# Fitting a nanobody to a phage head-tail connector

A loop tyrosine, with a broad ring and a hydroxyl able to form hydrogen bonds, stands out beside a helical surface of the phage gp6-like head-tail connector protein from Bacillaceae. This protein is the target, and the binder is a nanobody.

Target sequence: MDTQEVKDILGITNSKHDFYIQTSIPLFIEFIQEYSNNTFTDENGNVVLKGGAKIALAKMIEYNMNKSGQSSRSFGEVSYSYDTDFPQSILKLLQPYLRIKV

Starting nanobody: EVQLVESGGGLVQPGRSLTLSCAASGFTVSTAVMTWYRQAPGKQRELVAFIYRGTSNEADSVKGRFTISRDNAKNSIYLQMNSLRPEDTALYYCAALIIGRYIGPSIKEYWGQGTQVTVSS

Predicted starting complex, target first:
């Protein structure tokens, strides 16, 4: 999952947030792995998100780009946020991938 | 207590180099997403570079001129800034994003106070 795939899912055509998206991808992949107890690894050990998990990643990044009123170090109209209080509409996308923790 | 302390800023002429340092305490830099941000007067804060595990990158606006690096033994990150331009003038911040796992996963965000870089003749 790379920056362009996220932008395609979200319908983003400018480059204003490209580096934020790039930085956020590995962080929210780790969140998804921990939340679902699922490594999303293929036979070669590569992390490969599928279907709804790809969409969830993109929406998690969008959620944080669009979040307003955050009191952290905000400078103008762009908020730098990494909040994990995601709505159920996003978390439900991970339901098919949840694994039982042993 | 998590602390991030930036250093190495100053006044330099265009075309010169600087190395910024960020010393971390209260966590291990190798386990965090470590970043450099900058903010010029009247502009939005800009993400400049990140390093996480075996991956690092720099923003297109500084690619080829700035390089992020990490020294795990010193629990520090660095920003090597070469071929400095007047538009690189900004307050540079070190930040850490740490995955917390108490009552499920969360992301904690920590910032330094910043170090000023001024590029002028």
């Amino acid at each position: 999952m790379d920056t362009q795939e996220v932008k395609d899912i979200l319908g983003i055509t400018n480059s204003k947030h490209d580096f934020y998206i790039q930085t956020s991808i590995p962080l929210f992949i780790e969140f998804i792995q921990e939340y679902s107890n699922n490594t999303f690894t293929d036979e070669n050990g590569n992390v490969v998100l599928k279907g709804g998990a790809k969409i969830a990643l993109a929406k998690m990044i969008e959620y944080n780009m669009n979040k307003s009123g955050q009191s952290s170090r905000s400078f103008g109209e762009v908020s730098y946020s990494y909040d994990t209080d995601f709505p159920q509409s996003i978390l439900k996308l991970l339901q098919p991938y949840l694994r039982i923790k042993v | 207590e998590v602390q991030l302390v930036e250093s190495g800023g100053g006044l330099v002429q265009p075309g010169r180099s600087l190395t910024l340092s960020c010393a971390a305490s209260g966590f291990t830099v190798s386990t965090a997403v470590m970043t450099w941000y900058r903010q010029a007067p009247g502009k939005q804060r800009e993400l400049v570079a990140f390093i996480y595990r075996g991956t690092s990158n720099e923003a297109d606006s500084v690619k080829g001129r700035f390089t992020i690096s990490r020294d795990n033994a010193k629990n520090s990150i660095y920003l090597q800034m070469n071929s400095l331009r007047p538009e690189d003038t900004a307050l540079y911040y070190c930040a850490a994003l740490i995955i917390g796992r108490y009552i499920g996963p969360s992301i904690k965000e920590y910032w330094g106070q910043g170090t000023q870089v001024t590029v002028s003749s």

All structures and effects on binding here are a prediction model's presumably reasonable estimates, not measurements. Numbering runs sequentially along each chain, not by an antibody scheme. Each candidate carries replacements in the binder and is compared with the reference, the best design so far.

## Leucine 97 to phenylalanine, isoleucine 99 to valine

What do these two CDR3 replacements do? The modelled interface improves. The starting nanobody has no reliable placement, but now its Phe97 rests against target Leu27 and Tyr82, and its Val99 against target Glu30 and Phe31. A larger ring beside a smaller branched side chain may fit this surface better. Both carry forward.

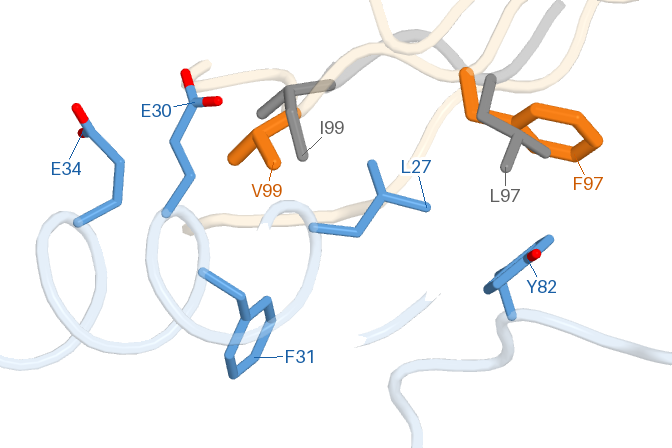
Leucine 97 to phenylalanine and isoleucine 99 to valine, old side chains gray and new orange, with target Leu27, Glu30, Phe31 and Tyr82 in blue. Dashes in these pictures mark polar contacts in a single prediction; the text follows the consensus of the predictions, so the two can differ.

## Proline 105 to leucine, glutamate 109 to glycine

How does this pair, farther along CDR3, fare? Predicted affinity is higher, and both are kept. Leu105 meets the same target residues as proline, Phe31, Glu34 and Tyr35, perhaps more snugly. Gly109 grazes target Val78, while binder Arg101 trades packing against target Glu34 for a hydrogen bond to its backbone. Either replacement could be responsible.

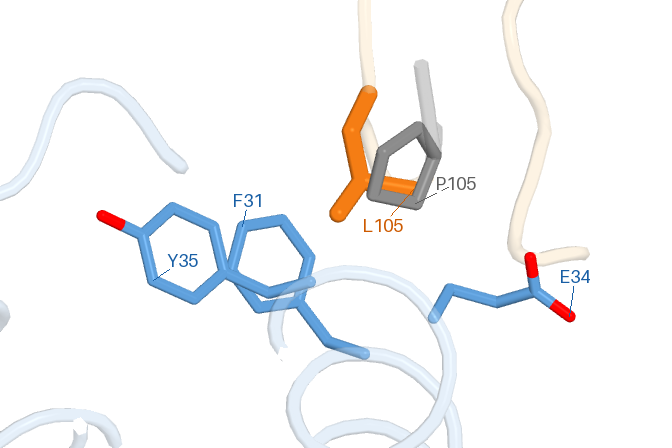
Proline 105 to leucine, with target Phe31, Glu34 and Tyr35.

## Valine 99 to histidine, leucine 105 to isoleucine

What follows from these CDR3 changes? The predicted effect is strongly negative, leaving no dependable pose. In the reference, both positions lie against target Phe31 and Glu34. Histidine's polar ring or isoleucine's earlier branch may disturb that fit.

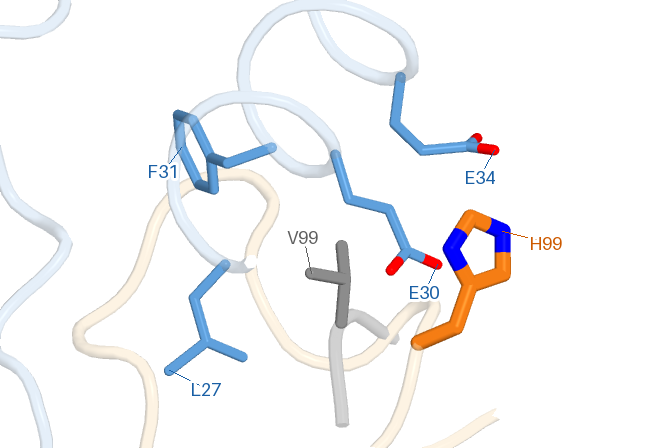
Valine 99 to histidine, overlaid on the reference pose, with target Glu30, Phe31 and Glu34.

## Glutamate 58 to tyrosine, leucine 105 to asparagine

What about tyrosine in CDR2 with asparagine in CDR3? This candidate is far less likely to bind, by the model, which cannot place it reliably. Glu58 only brushes target Phe19 in the reference, whereas Leu105 covers target Phe31 and Tyr35. A polar amide probably suits those rings poorly, though Tyr58 may also contribute.

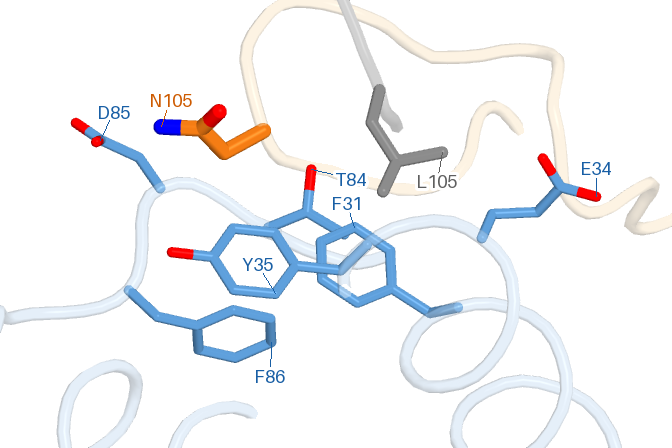
Leucine 105 to asparagine, overlaid on the reference pose, with target Phe31, Glu34 and Tyr35.

## Valine 99 to isoleucine

What happens when CDR3 regains its original isoleucine? Predicted affinity is lower. Ile99 keeps valine's contacts with target Glu30 and Phe31 but loses Glu34, against which binder Arg101 now packs. One extra carbon appears to fit less well, so valine stays.

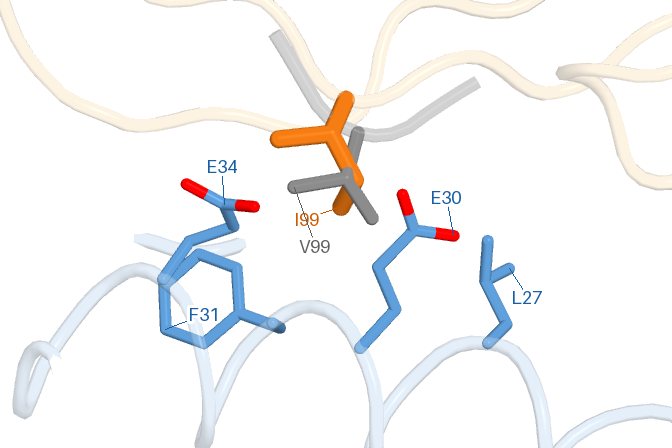
Valine 99 to isoleucine, with target Leu27, Glu30, Phe31 and Glu34.

## Arginine 53 to lysine, lysine 108 to arginine

Does exchanging basic residues in CDR2 and CDR3 matter? The exchange is predicted to be beneficial, and both replacements join the reference. Neither position touches the target consistently before or after, so the contacts do not explain the gain.

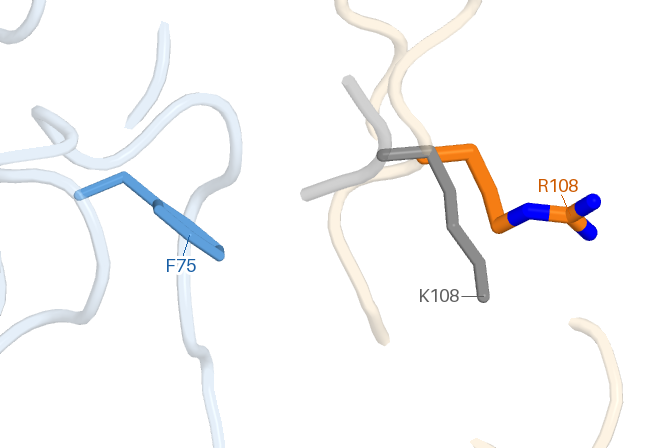
Lysine 108 to arginine, with target Phe75.

## Valine 33 to proline, phenylalanine 97 to isoleucine

How do proline in CDR1 and isoleucine in CDR3 perform? The modelled interface deteriorates sharply, and the pose becomes uncertain. Both old residues contact target Leu27, with Phe97 also reaching target Tyr82. Losing the ring, or constraining the backbone with proline, could undo that packing.

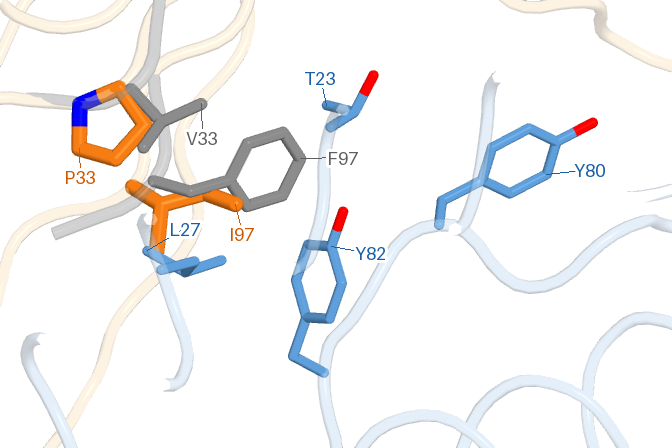
Valine 33 to proline and phenylalanine 97 to isoleucine, overlaid on the reference pose, with target Leu27 and Tyr82.

## Glutamate 58 to glutamine, valine 99 to serine

What do uncharged polar residues bring to CDR2 and CDR3? Predicted affinity is much lower, with no trustworthy placement. Serine lacks the methyl groups that valine sets against target Glu30 and Phe31, a plausible cause. The change at binder position 58, near target Phe19, cannot be excluded.

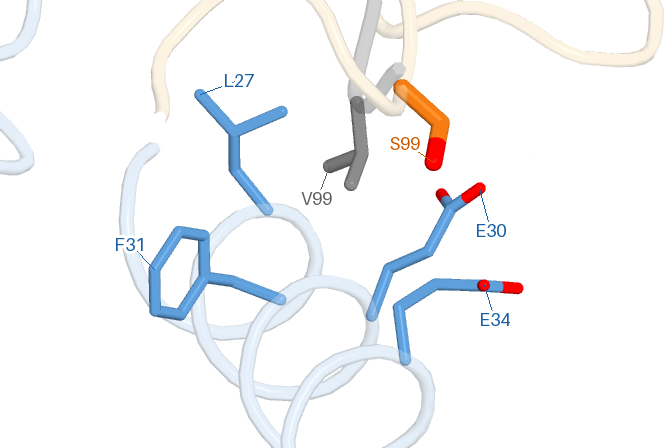
Valine 99 to serine, overlaid on the reference pose, with target Glu30, Phe31 and Glu34.

## Valine 33 to tryptophan, phenylalanine 97 to methionine

What if CDR1 takes a ring and CDR3 a flexible chain? The pair is predicted to be highly deleterious, and no clear pose emerges. Tryptophan may crowd target Leu27 where valine fits, while methionine may not reproduce phenylalanine's flat surface against target Leu27 and Tyr82.

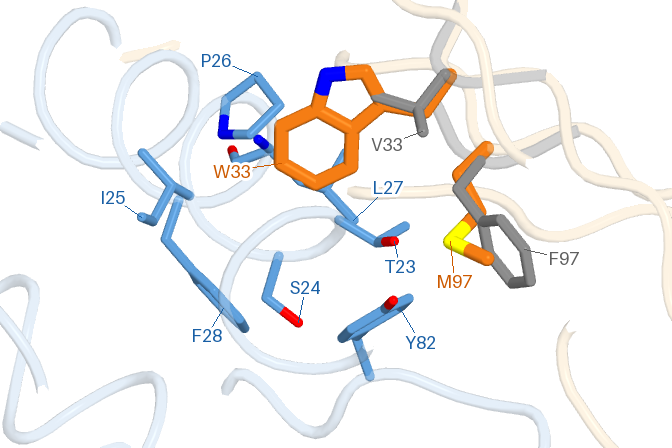
Valine 33 to tryptophan and phenylalanine 97 to methionine, overlaid on the reference pose, with target Thr23, Leu27 and Tyr82.

## Asparagine 57 to arginine, arginine 101 to glycine

What comes of adding arginine to CDR2 and removing one from CDR3? Binding is far less likely, by the model, and the nanobody shifts. Arg57 still meets target Phe19 and Gln22 but lacks asparagine's hydrogen bond to Gln22. Gly101 gives up the bond to the backbone of target Glu34. These losses apparently outweigh any relief from removing a positive charge near the target's own Lys101.

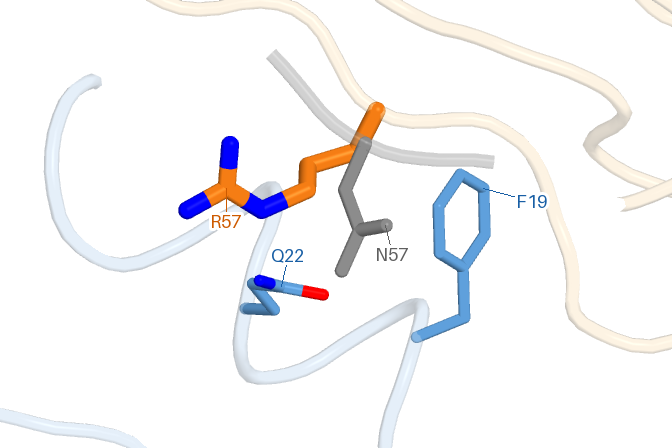
Asparagine 57 to arginine, with target Phe19 and Gln22.

## Threonine 31 to serine, valine 33 to isoleucine

How do two conservative CDR1 replacements fare? The predicted effect is negative. Ser31 loses threonine's faint touch on target Glu30. Yet Ile33 reaches target Pro26 as well as Leu27, and binder Ile107 gains target Phe31. Added contacts need not mean a better fit, and the cause remains unclear.

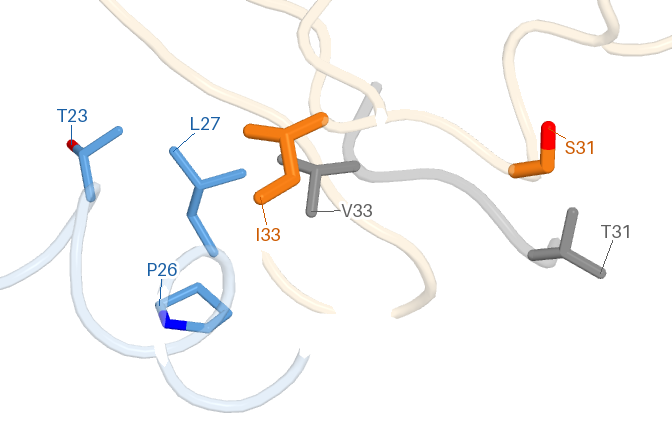
Threonine 31 to serine and valine 33 to isoleucine, with target Thr23, Pro26 and Leu27.

## Glutamate 58 to tyrosine, valine 99 to isoleucine

What do these CDR2 and CDR3 replacements do together? Predicted affinity is far lower, and the pose that sets these positions by target Phe19 and Phe31 is no longer reliable. Ile99 alone costs less on an earlier reference, suggesting that Tyr58 adds harm despite glutamate's marginal contact.

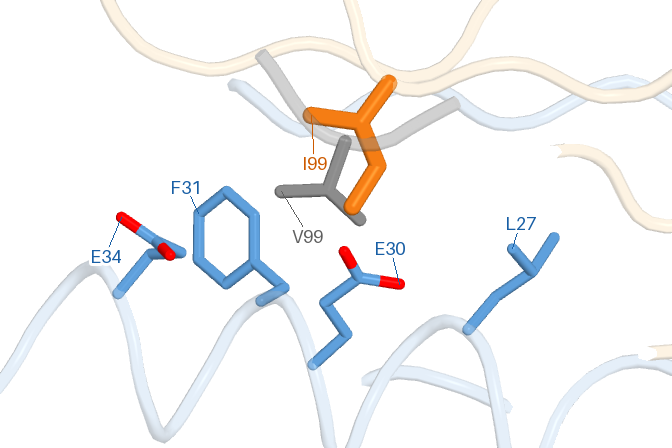
Valine 99 to isoleucine, beside target Leu27, Glu30, Phe31 and Glu34.

## Phenylalanine 50 to glutamine, leucine 105 to lysine

How does the site respond to an amide in CDR2 and a charge in CDR3? The modelled interface deteriorates severely, with no settled placement. In the reference, Phe50 covers target Phe19, Gln22 and Thr23, and Leu105 covers target Phe31, Glu34 and Tyr35. Polar replacements probably weaken hydrophobic packing at one or both patches.

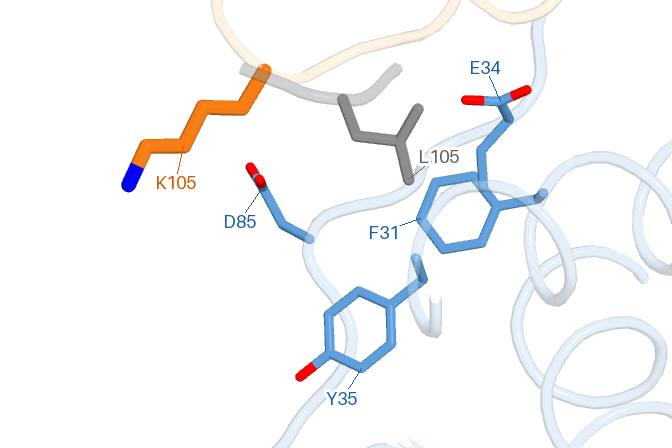
Leucine 105 to lysine, overlaid on the reference pose, with target Phe31, Glu34 and Tyr35.

## Valine 33 to leucine

What does leucine alone do in CDR1? The predicted effect is positive, making this candidate the reference. Leu33 keeps target Leu27 and extends to Thr23, plausibly through its longer reach. Elsewhere, binder Lys53 forms a salt bridge with target Glu30, and binder Ile107 settles against target Phe31.

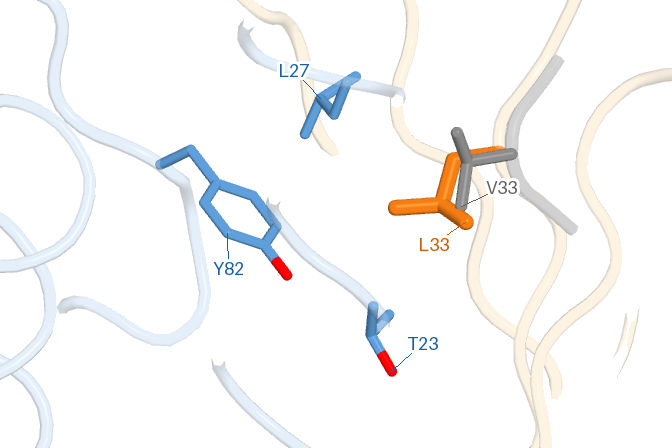
Valine 33 to leucine, with target Thr23, Leu27 and Tyr82.

## Leucine 105 to phenylalanine

How does a ring compare at this CDR3 position? It is predicted to be strongly deleterious. Phe105 retains target Phe31, Glu34 and Tyr35, but binder Arg45 loses target Tyr80, and binder Arg101 loses its bond to Glu34. New hydrogen bonds from binder Tyr37 and Ile107 to target Tyr80 and Thr84 do not compensate. The ring's bulk may force adjustments across the interface.

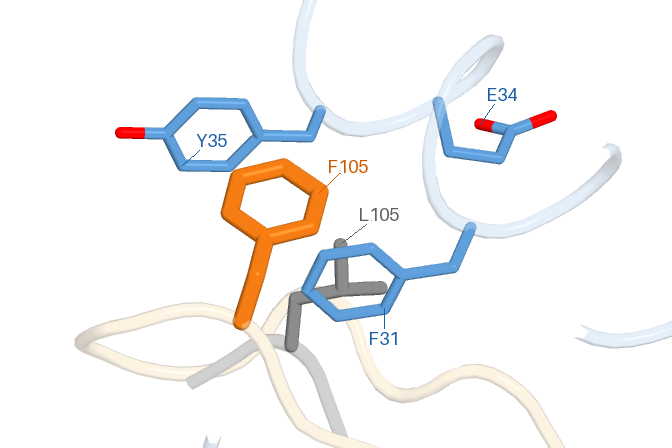
Leucine 105 to phenylalanine, with target Phe31, Glu34 and Tyr35.

## Phenylalanine 50 to tryptophan, leucine 105 to lysine

What results from a larger CDR2 ring with lysine in CDR3? By the model, this candidate is much less likely to bind. The pose moves: Trp50 merely skims target Gln22, and Lys105 leaves the aromatic patch for target Thr84 and Asp85. Despite new contacts elsewhere, the bonds to target Tyr80 and Glu34 disappear. Excess bulk, misplaced charge or both may be responsible.

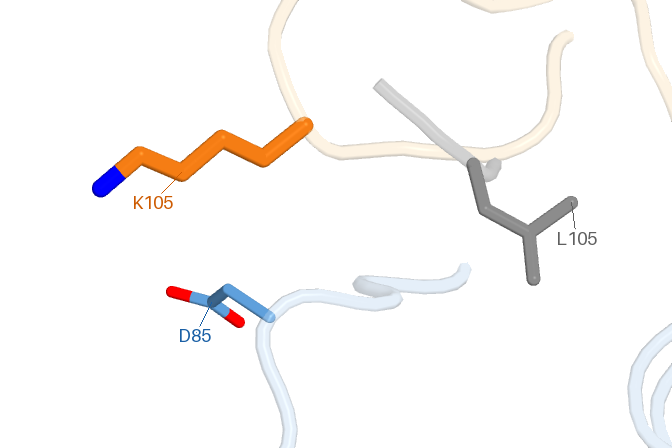
Leucine 105 to lysine, with the reference overlaid on the candidate's pose near target Asp85.

## Leucine 33 to tyrosine

What does tyrosine do at this CDR1 position? Predicted affinity is lower. Tyr33 keeps target Thr23 and Leu27 and adds a hydrogen bond to the Thr23 backbone, but binder Lys53 loses its salt bridge with target Glu30. The new bond seems not to repay the cost of accommodating the ring.

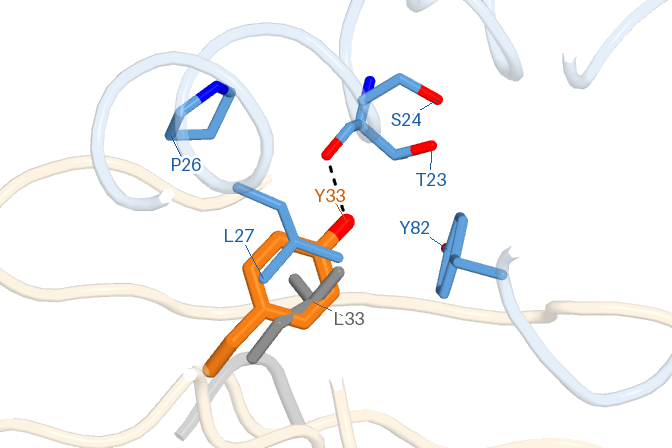
Leucine 33 to tyrosine, with target Thr23, Pro26 and Leu27.

## Phenylalanine 97 to leucine, arginine 108 to lysine

What happens when these CDR3 positions revert to their starting residues? The predicted effect is large and negative. Leu97 still meets target Leu27 and Tyr82, and binder position 108 still lacks a steady partner, but binder Arg45 loses target Tyr80. The ring may support that neighboring contact, although this pair does not isolate its role.

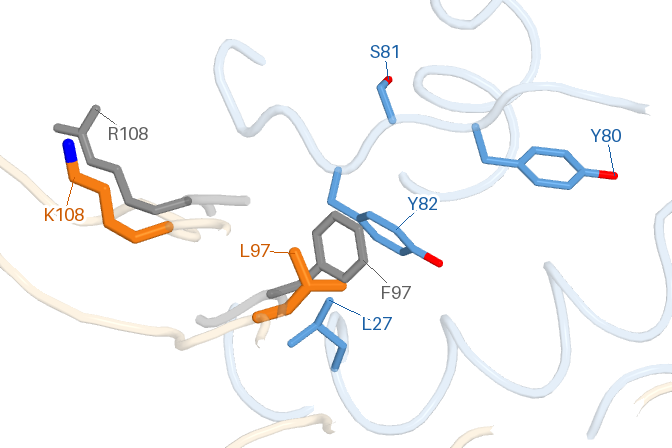
Phenylalanine 97 to leucine and arginine 108 to lysine, with target Leu27, Tyr80 and Tyr82.

## Threonine 35 to histidine, phenylalanine 97 to aspartate

How do histidine in CDR1 and aspartate in CDR3 fare? The modelled interface deteriorates greatly, and the binder moves. His35, like threonine, only grazes target Thr23. Asp97 hydrogen-bonds to target Tyr82, and binder Arg108 pairs with target Asp83, but the bonds to target Tyr80 and Glu34 are lost. Setting aspartate's charge against target Leu27 is probably costly.

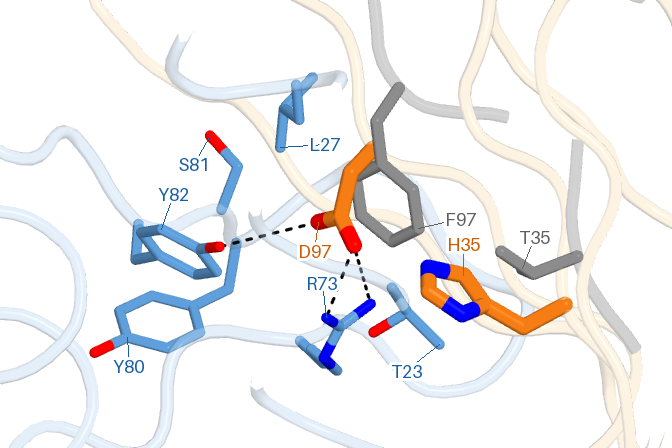
Threonine 35 to histidine and phenylalanine 97 to aspartate, with target Thr23, Leu27, Tyr80 and Tyr82.

## The final design and what the target wants

The best candidate is the one made by valine 33 to leucine, which also carries Lys53, Phe97, Val99, Leu105, Arg108 and Gly109. Its interface is confidently modelled, and its predicted affinity is far higher than that of the starting nanobody.

Final sequence: EVQLVESGGGLVQPGRSLTLSCAASGFTVSTALMTWYRQAPGKQRELVAFIYKGTSNEADSVKGRFTISRDNAKNSIYLQMNSLRPEDTALYYCAAFIVGRYIGLSIRGYWGQGTQVTVSS

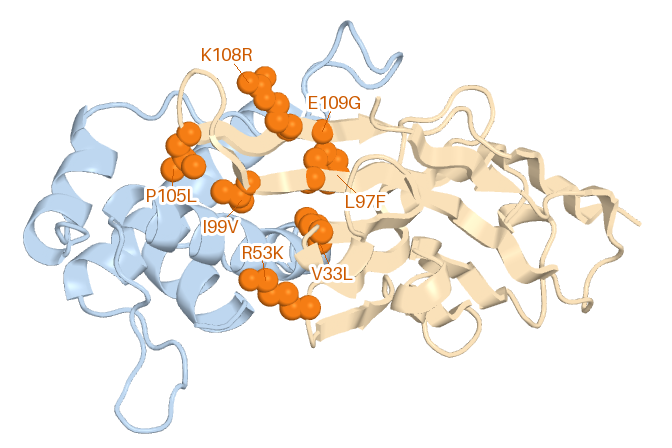
The final complex, with the target pale blue, the binder pale orange and side chains that differ from the start as orange spheres.

The predictions favor closely sized hydrophobic side chains along the target's helical surface. Binder Leu33 and Phe97 share target Leu27, binder Val99 lies against target Glu30 and Glu34, and binder Leu105 and Ile107 gather around target Phe31. Single replacements support leucine at 33, valine at 99 and leucine at 105, while the case for Phe97 rests on paired changes.

Around this core, the favored design covers target Phe19 with binder Leu47, Phe50, Asn57 and Ala59, and target Tyr80 with framework Tyr37, Arg45 and Trp111. Polar links run from binder Tyr52 and Lys53 to target Glu30, from binder Asn57 to target Gln22, and from binder Arg101 to the backbone of target Glu34.

The predictions disfavor aromatic rings at binder positions 33 and 105 and extra bulk at 99. On the weaker evidence of pairs, they also disfavor tyrosine at 58 and polar or charged side chains at 50, 97, 99 and 105. They favor preserving the links to target Tyr80 and Glu34 over trading them for new contacts.